Target, an HMA domain-containing protein from the Asgard group (possibly a single domain of it): MTKKIQLEISGMSCNGCAASIGRALNQLEGIKEAEASYPKGSVTITFNEKTVSKEKIIETIEGLGYGVKRRNNLLRR

Starting binder, a 122-residue nanobody: QVQLQESGGGLVQAGGSLRLSCAASGNIGSDNTRGWYRQAPGKEREFVAGINPDGITNYADSVKGRFTISRDNAKNTVYLQMNSLKPEDTAVYYCAVFLRVGGRLYDFRRYWGQGTQVTVSS

This is the structural model for those sequences.
């Protein structure tokens, strides 16, 4: 089953930071697409939730030294 | 496995400074990411600062310019220098380490410390 999420990233300070996050996520098994955006400070991930978990995605980003805000950035209030 | 021990927390007046330390058990080397997180009452744990193996640092917007993360790999210790403290910085501060597992480049295992209380009074 394919799921798409968007995560807000703390500490993304440049386009190179976004590229590094995208590169790391796209190497995980189960990731169909990961697109990080420096202007938005976010990453959008399409993934097979039976192969990789949201928790693993977050851990991968944090393992690179960035923070992940726990709610979507579209202001769910 | 690795165990993390925070120290340096306490009560401080607004405008003051504190320096947190987090020592890791054993020799974990330099090929790991270290981080600081905090959790205030009624709030989710949030990222404060991170430092990767290359020494690149990242900060939450709310602390940038006031907090500095650093590491001493010989002591397996990460530090957080907190200056110009505000009441909203009041929280339990946790350190973290991300160790690479197996031979996979981006496969990490995260370990947490016990936390240390920082209270900033007005």
């Amino acid at each position: 089953m394919t799921k798409k999420i968007q995560l807000e990233i703390s500490g993304m300070s440049c386009n190179g930071c976004a590229a590094s996050i995208g590169r790391a996520l796209n190497q995980l098994e189960g990731i169909k697409e990961a697109e990080a955006s420096y202007p938005k400070g976010s990453v959008t991930i399409t993934f097979n939730e039976k192969t990789v978990s949201k928790e693993k995605i977050i851990e991968t980003i944090e393992g690179l030294g960035y923070g992940v805000k726990r709610r979507n950035n579209l202001l769910r209030r | 496995q690795v165990q993390l021990q925070e120290s340096g927390g306490g009560l401080v007046q607004a405008g003051g400074s504190l320096r947190l330390s987090c020592a890791a058990s054993g020799n974990i080397g330099s090929d790991n990411t270290r981080g600081w997180y905090r959790q205030a009452p009624g709030k989710e744990r949030e990222f404060v600062a991170g430092i990767n193996p290359d020494g690149i640092t990242n900060y939450a917007d709310s602390v940038k310019g006031r907090f500095t993360i650093s590491r001493d790999n010989a002591k397996n210790t990460v530090y957080l220098q907190m200056n110009s403290l505000k009441p909203e910085d009041t929280a339990v501060y946790y350190c973290a380490v991300f160790l690479r597992v197996g031979g996979r480049l981006y496969d990490f295992r995260r370990y947490w410390g016990q936390g240390t209380q920082v209270t900033v009074s007005s």

Residues are numbered sequentially along each chain, not by an antibody scheme. All structures and outcomes here are computed, and none is measured.

The site centres on target helix residues E59, T60, E62, G63 and L64 and the following loop, G65 to G67. Around them lie target S10, G11, A24, Q27, L28, E29, K56 and R70.

In the starting binder, T33 of CDR1 meets target G63, and N58 of CDR2 meets the loops. Framework residues Y37, E44 and F47 also touch the target, while CDR3 covers its helices with F98, Y106, D107, F108 and R110. Each trial modifies the baseline, the best design so far, and is compared with it.

## Trial 1: positions 58 and 98

Assuming the binder acquires N58→Y and F98→I, the complex is predicted to be far less stable. In the baseline, N58 lies against target G11 and Y66 and hydrogen-bonds to the G65 backbone, while F98 covers target E59, E62 and G63. The variant has no reliable pose, so the loss cannot be traced to either replacement. Neither is kept.

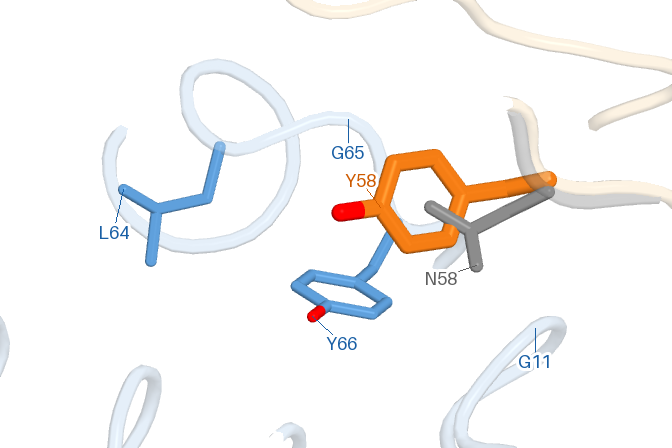
N58→Y laid onto the baseline pose near target G11, G65 and Y66, with the old side chain gray, the new one orange and target residues blue. In every panel, a dashed line is a polar contact in that particular model; the text counts only contacts that most of the models share.

## Trial 2: positions 107 and 108

Carrying D107→L and F108→L in CDR3, the modelled complex appears less stable than the baseline. L107 gives up the salt bridge to target K56 and finds no lasting contact in return. L108 still meets target K56 and G63, but binder F47 loses target S10 and binder Y106 loses target L64. Either replacement could be responsible, and both are dropped.

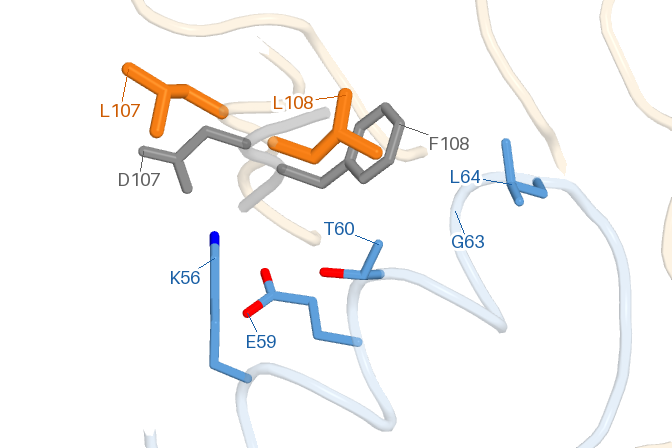
D107→L and F108→L with target K56, T60, G63 and L64.

## Trial 3: positions 98, 99 and 106

With F98→Y, L99→I and Y106→P in CDR3, the binder's predicted hold on the target is essentially unchanged. Y98 preserves the ring's contacts and adds a hydrogen bond to target E62. P106 still rests on target A24 and Q27, exchanging L64 for T60, and position 99 has no persistent contact in either form. Gains and losses may offset each other, and the baseline stands.

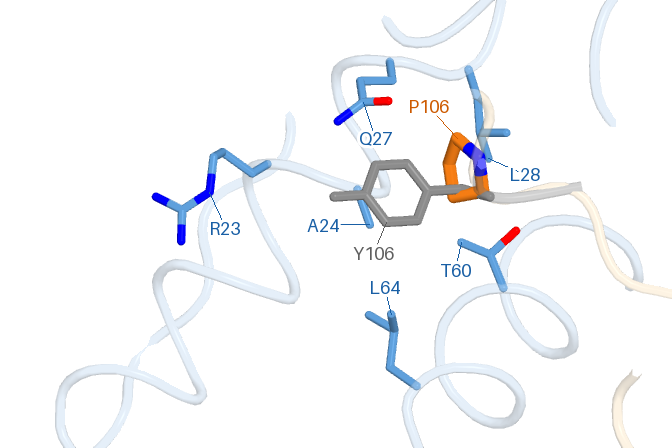
Y106→P with target A24, Q27, T60 and L64.

## Trial 4: positions 58, 59 and 98

If the binder acquires N58→E, Y59→F and F98→M, the complex is expected to be much less stable. The replacements put a charge where N58 bonds to the target G65 backbone and remove the ring over target G63. Binder Y59, in CDR2, only grazes target G11, so the other changes seem likelier causes. No dependable pose confirms this, and the variant is discarded.

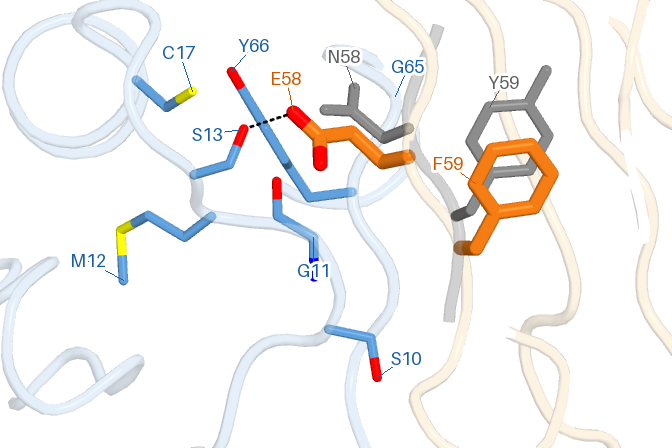
N58→E and Y59→F with target S10, G11, G65 and Y66.

## Trial 5: positions 33 and 106

Carrying T33→N and Y106→N, the computed complex appears far less stable. Baseline T33 sits against target G63 and hydrogen-bonds to its backbone, while Y106 spans target A24, Q27 and L64. Asparagine offers less nonpolar surface at both places, which may matter, but the variant's placement is uncertain. The baseline is retained.

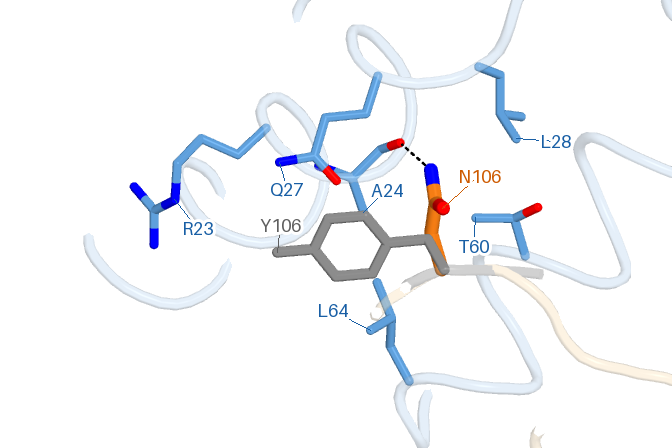
Y106→N with target A24, Q27, T60 and L64.

## Trial 6: positions 50 and 107

With G50→Q and D107→S, the predicted hold loosens sharply. G50, in CDR2, just reaches target G65, so a glutamine there may crowd the loop. Serine also cannot reproduce the salt bridge from D107 to target K56. No trustworthy pose separates these effects, and neither replacement goes forward.

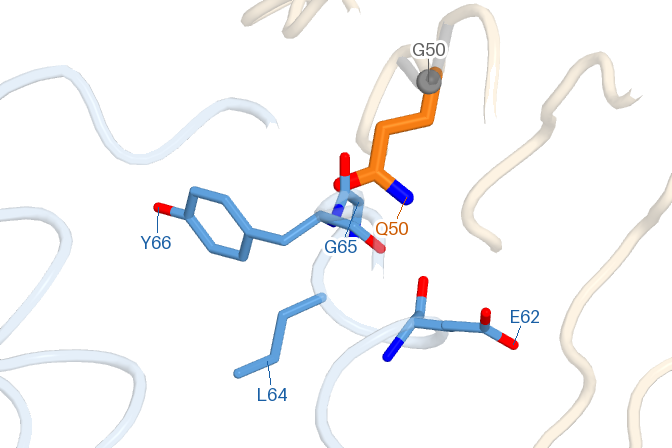
G50→Q laid onto the baseline pose near target E62, L64, G65 and Y66.

## Trial 7: positions 58, 108 and 109

Assuming the binder acquires N58→H, F108→E and R109→H, the complex is predicted to be far less stable. Glutamate replaces a ring on target G63 with a negative charge near the target's acidic E59 and E62, which is plausibly unfavorable. However, the residues facing target Y66 (N58) and brushing target E59 (R109) also change, and the new contacts are unresolved. The set is rejected.

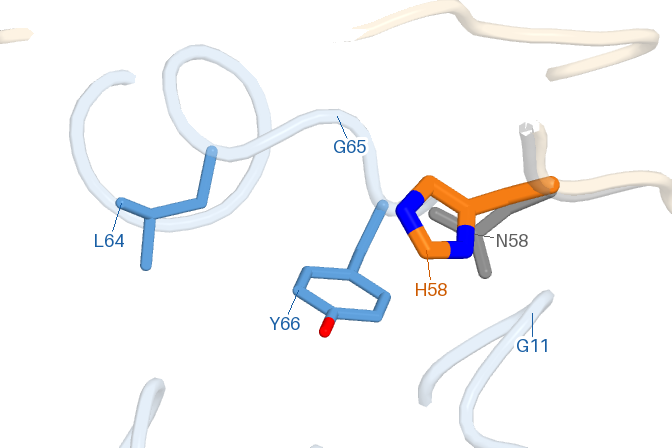
N58→H laid onto the baseline pose near target G11, G65 and Y66.

## Trial 8: position 98

Carrying F98→H alone, the modelled complex appears less stable. Histidine keeps target E62 and G63 but loses E59. Elsewhere, binder F47 loses target S10 and Y66, and binder N58 also leaves Y66. The smaller, more polar ring seems to unsettle packing beyond its own position, and F98 stays.

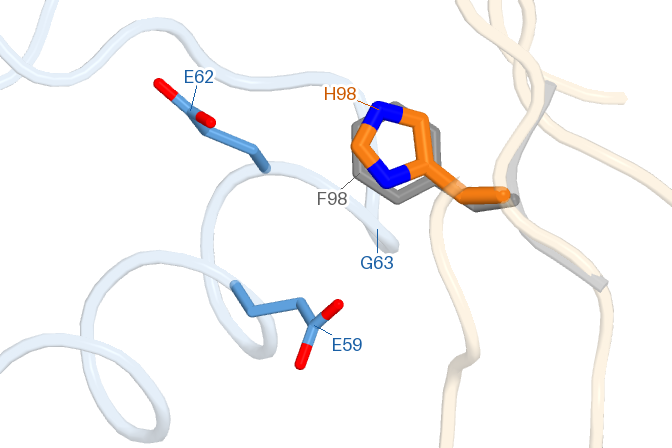
F98→H with target E59, E62 and G63.

## Trial 9: position 108

With F108→L alone, the predicted hold loosens. Leucine retains the contact with target G63 and the hydrogen bond from its own backbone to target K56. However, binder F47 parts from target S10, and binder D107 loses its salt bridge. The ring may help seat the binder, and it is retained. Its removal could account for trial 2 without any contribution from position 107.

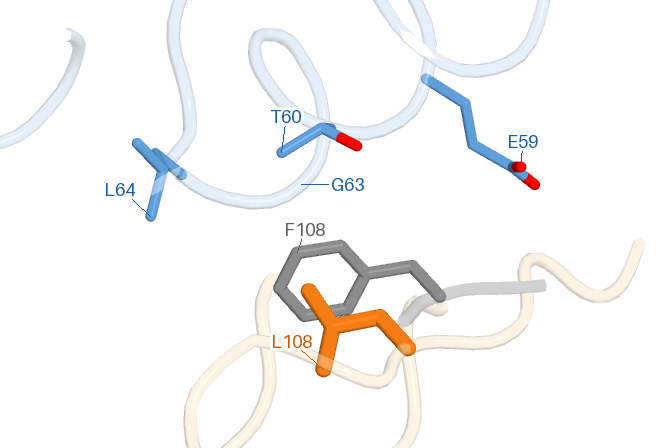
F108→L with target E59, T60, G63 and L64.

## Trial 10: position 109

If the binder acquires R109→K, the complex is expected to be about as stable as before. Both side chains are positive, and both only skim target E59 from CDR3. The baseline does not change.

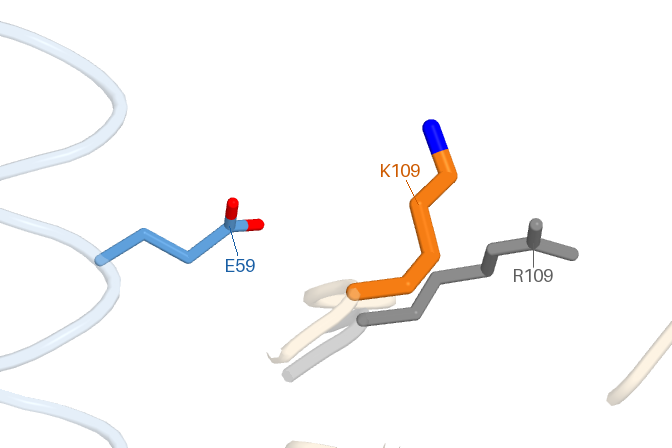
R109→K beside target E59.

## Trial 11: position 109 again

Carrying R109→N, the computed complex appears about as stable as the baseline. Neutral asparagine has the same marginal contact with target E59, which suggests that the charge here contributes little. The replacement is not adopted.

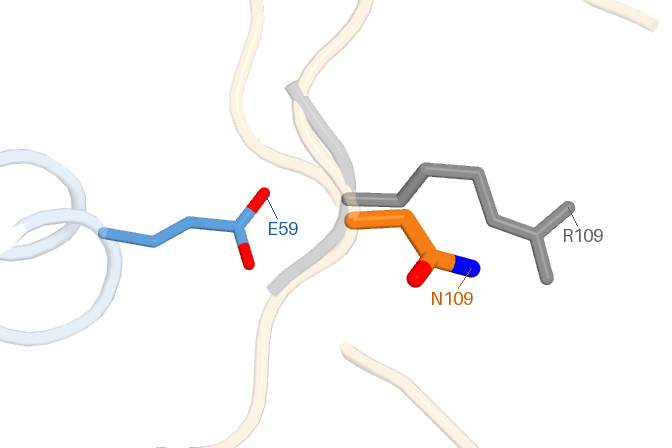
R109→N beside target E59.

## Trial 12: positions 98, 105 and 106

With F98→L, L105→F and Y106→F, the modelled hold loosens. L98 no longer reaches target E59, and F106, lacking the hydroxyl, keeps target A24 and Q27 but loses L64. Position 105 in CDR3 only brushes target Q27 either way. Reduced packing at 98 or 106 is a plausible cause, and the baseline stands.

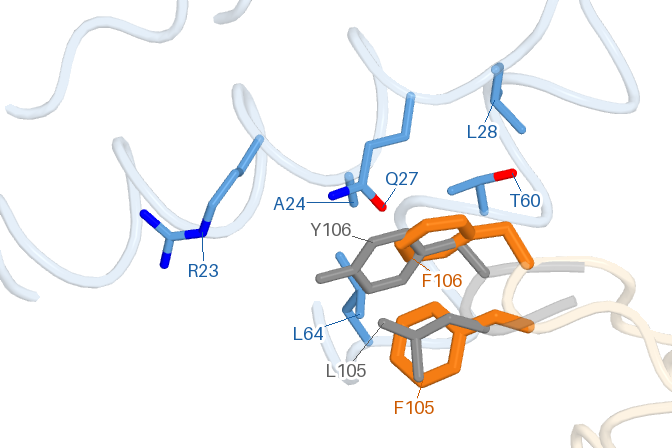
Y106→F and L105→F with target A24, Q27, T60 and L64.

## Trial 13: positions 59 and 108

Assuming the binder acquires Y59→W and F108→L, the complex is predicted to be less stable. W59 merely shifts a glancing contact from target G11 to S10. L108 keeps target K56 and G63, but binder F47 again loses target S10. The resemblance to trial 9 points to the leucine, and neither replacement is kept.

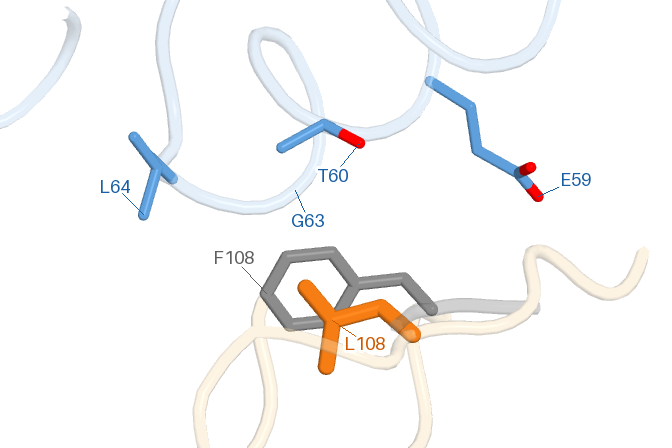
F108→L with target E59, T60, G63 and L64.

## Trial 14: positions 33 and 98

Carrying T33→S and F98→Y, the modelled complex appears less stable. Serine preserves the hydrogen bond to the target G63 backbone but loses the packing, probably for want of threonine's methyl group. Y98 bonds to target E62 and here loses E59. Its tolerance in trial 3 makes serine the likelier cause, although neither replacement is isolated. Both are dropped.

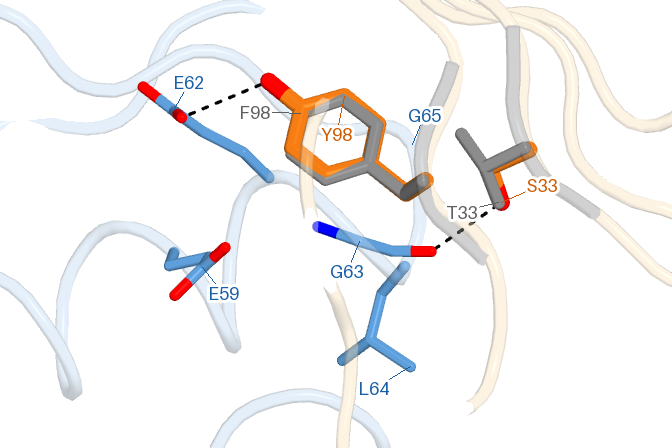
T33→S and F98→Y with target E59, E62 and G63.

## Trial 15: position 59

With Y59→R, the predicted hold is about the same. A faint contact with target G11 gives way to an equally faint one with S10, consistent with a peripheral position. The baseline keeps its tyrosine.

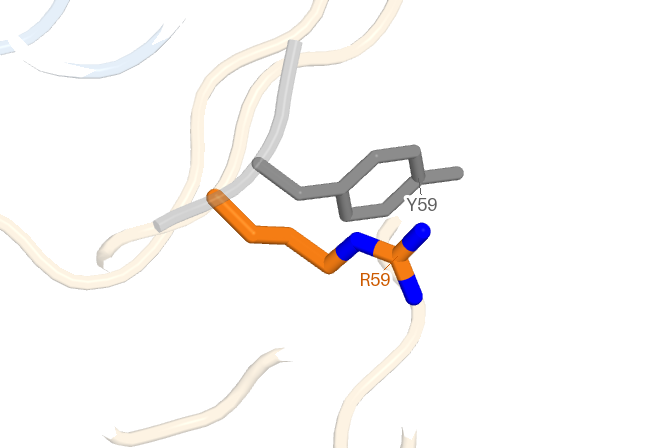
Y59→R, with no target residue close enough to be drawn.

## Trial 16: positions 58 and 105

If the binder acquires N58→H and L105→K, the complex is expected to be more stable. H58 hydrogen-bonds to the backbone of target G11 instead of G65, and lies against G11, G65 and Y66. A flat, polar ring plausibly suits the backbone that these glycines leave exposed. K105 loses leucine's slight touch on target Q27, so the contacts point to histidine without isolating it. The pair enters the baseline, and the result suggests that H58 alone does not explain trial 7.

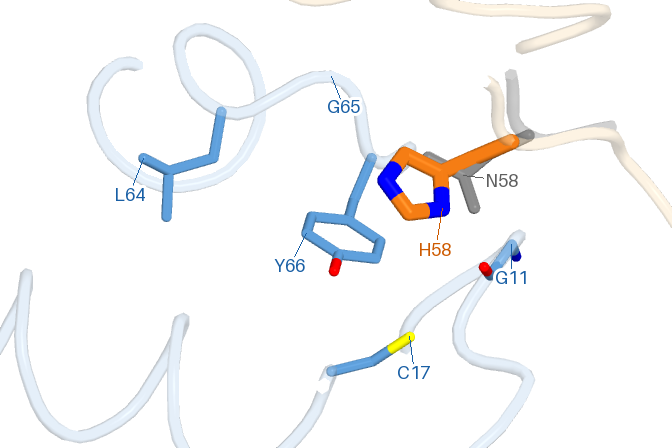
N58→H with target G11, C17, G65 and Y66.

## Trial 17: positions 98 and 108

Carrying F98→S and F108→N, the computed complex appears less stable than the new baseline. There, F98 covers target E62 and G63, while F108 covers T60 and G63 and bonds through its backbone to target K56. The small polar replacements hardly reach the helix. Binder R110 gains packing against target E62 but loses its backbone bond to E59. Lost coverage of the helix probably explains the decline, and both rings stay.

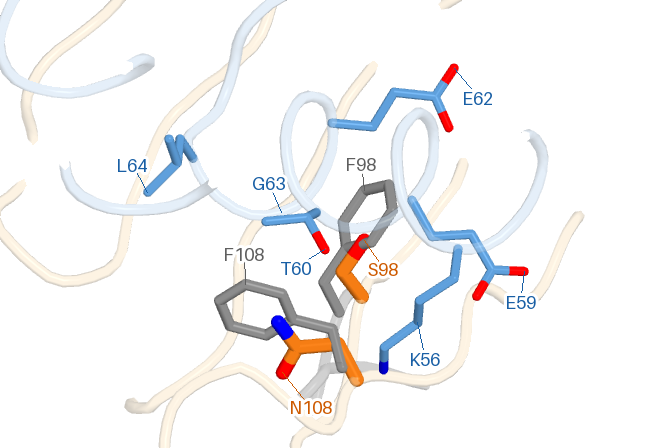
F98→S and F108→N with target K56, E59, T60, E62 and G63.

## Trial 18: position 107

With D107→Y, the predicted hold tightens. Tyrosine abandons the salt bridge to target K56, instead resting on target L28 and hydrogen-bonding to the E29 backbone. Neighbouring binder Y106 gains a backbone hydrogen bond to target T60. These contacts apparently outweigh the ion pair, which may be worth little if exposed to water. Y107 joins the baseline.

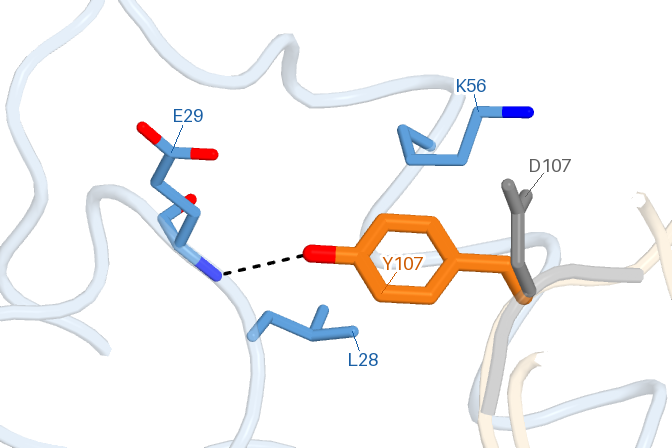
D107→Y with target L28, E29 and K56.

## Trial 19: positions 52, 109 and 110

Assuming the binder acquires N52→D, R109→K and R110→G, the complex is predicted to be more stable. R110 forms a salt bridge with target E62 but also sits near the positive target R70. Glycine removes both interactions and preserves the backbone hydrogen bond to target E59, so relief of repulsion may explain the gain. D52, in CDR2, and K109 still only graze target L64 and E59, respectively. R109→K is neutral alone in trial 10, but the other two replacements are not separated. All three are kept.

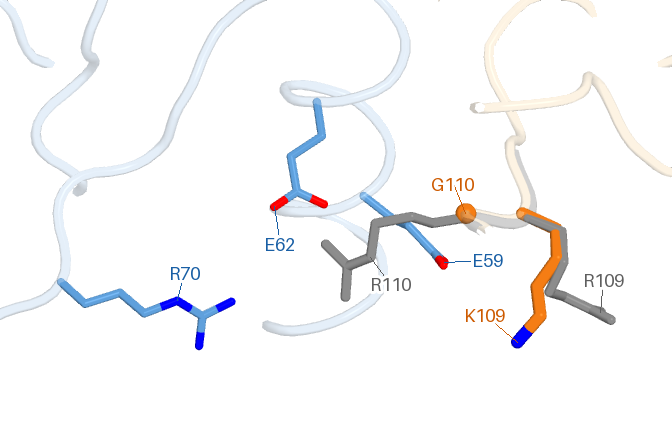
R110→G and R109→K with target E59, E62 and R70.

## The resulting design

The best design overall is the product of trial 19: QVQLQESGGGLVQAGGSLRLSCAASGNIGSDNTRGWYRQAPGKEREFVAGIDPDGITHYADSVKGRFTISRDNAKNTVYLQMNSLKPEDTAVYYCAVFLRVGGRKYYFKGYWGQGTQVTVSS

It carries N52→D, N58→H, L105→K, D107→Y, R109→K and R110→G. Its interface is confidently modelled, and its predicted binding is far better than that of the starting binder. In this model, H58 hydrogen-bonds to target Y66 rather than G11, so its exact partner is less certain than its packing. Binder E44 touches target R70, and binder R45 places a like charge near that arginine.

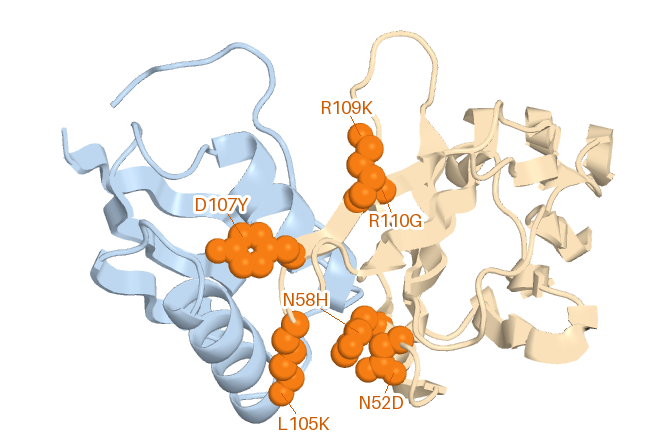
The final complex, with the target pale blue, the binder pale orange and side chains that differ from the start as orange spheres.

## What the target favors

The predictions favor close coverage of the helix around target G63, using phenylalanine at binder positions 98 and 108 and threonine at 33. Tyrosine at 98 is tolerated in one combination. Across the target loops, F47 covers S10 and G65 to G67, and the preferred design has histidine at 58 for both packing and hydrogen bonding.

On the other side, Y106 spans target A24, Q27 and L64, although proline is tolerated there in combination. Tyrosine at 107, reaching target L28 and E29, is the only predicted gain tied to a single replacement. At 110, the backbone bond to target E59 appears sufficient, while positions 59 and 109 accept different side chains.

The predictions argue most directly against histidine at 98 and leucine at 108. Combined replacements suggest, less firmly, avoiding nonaromatic residues at either position, serine or asparagine at 33, a large side chain at 50, and a positive charge at 110 beside target R70.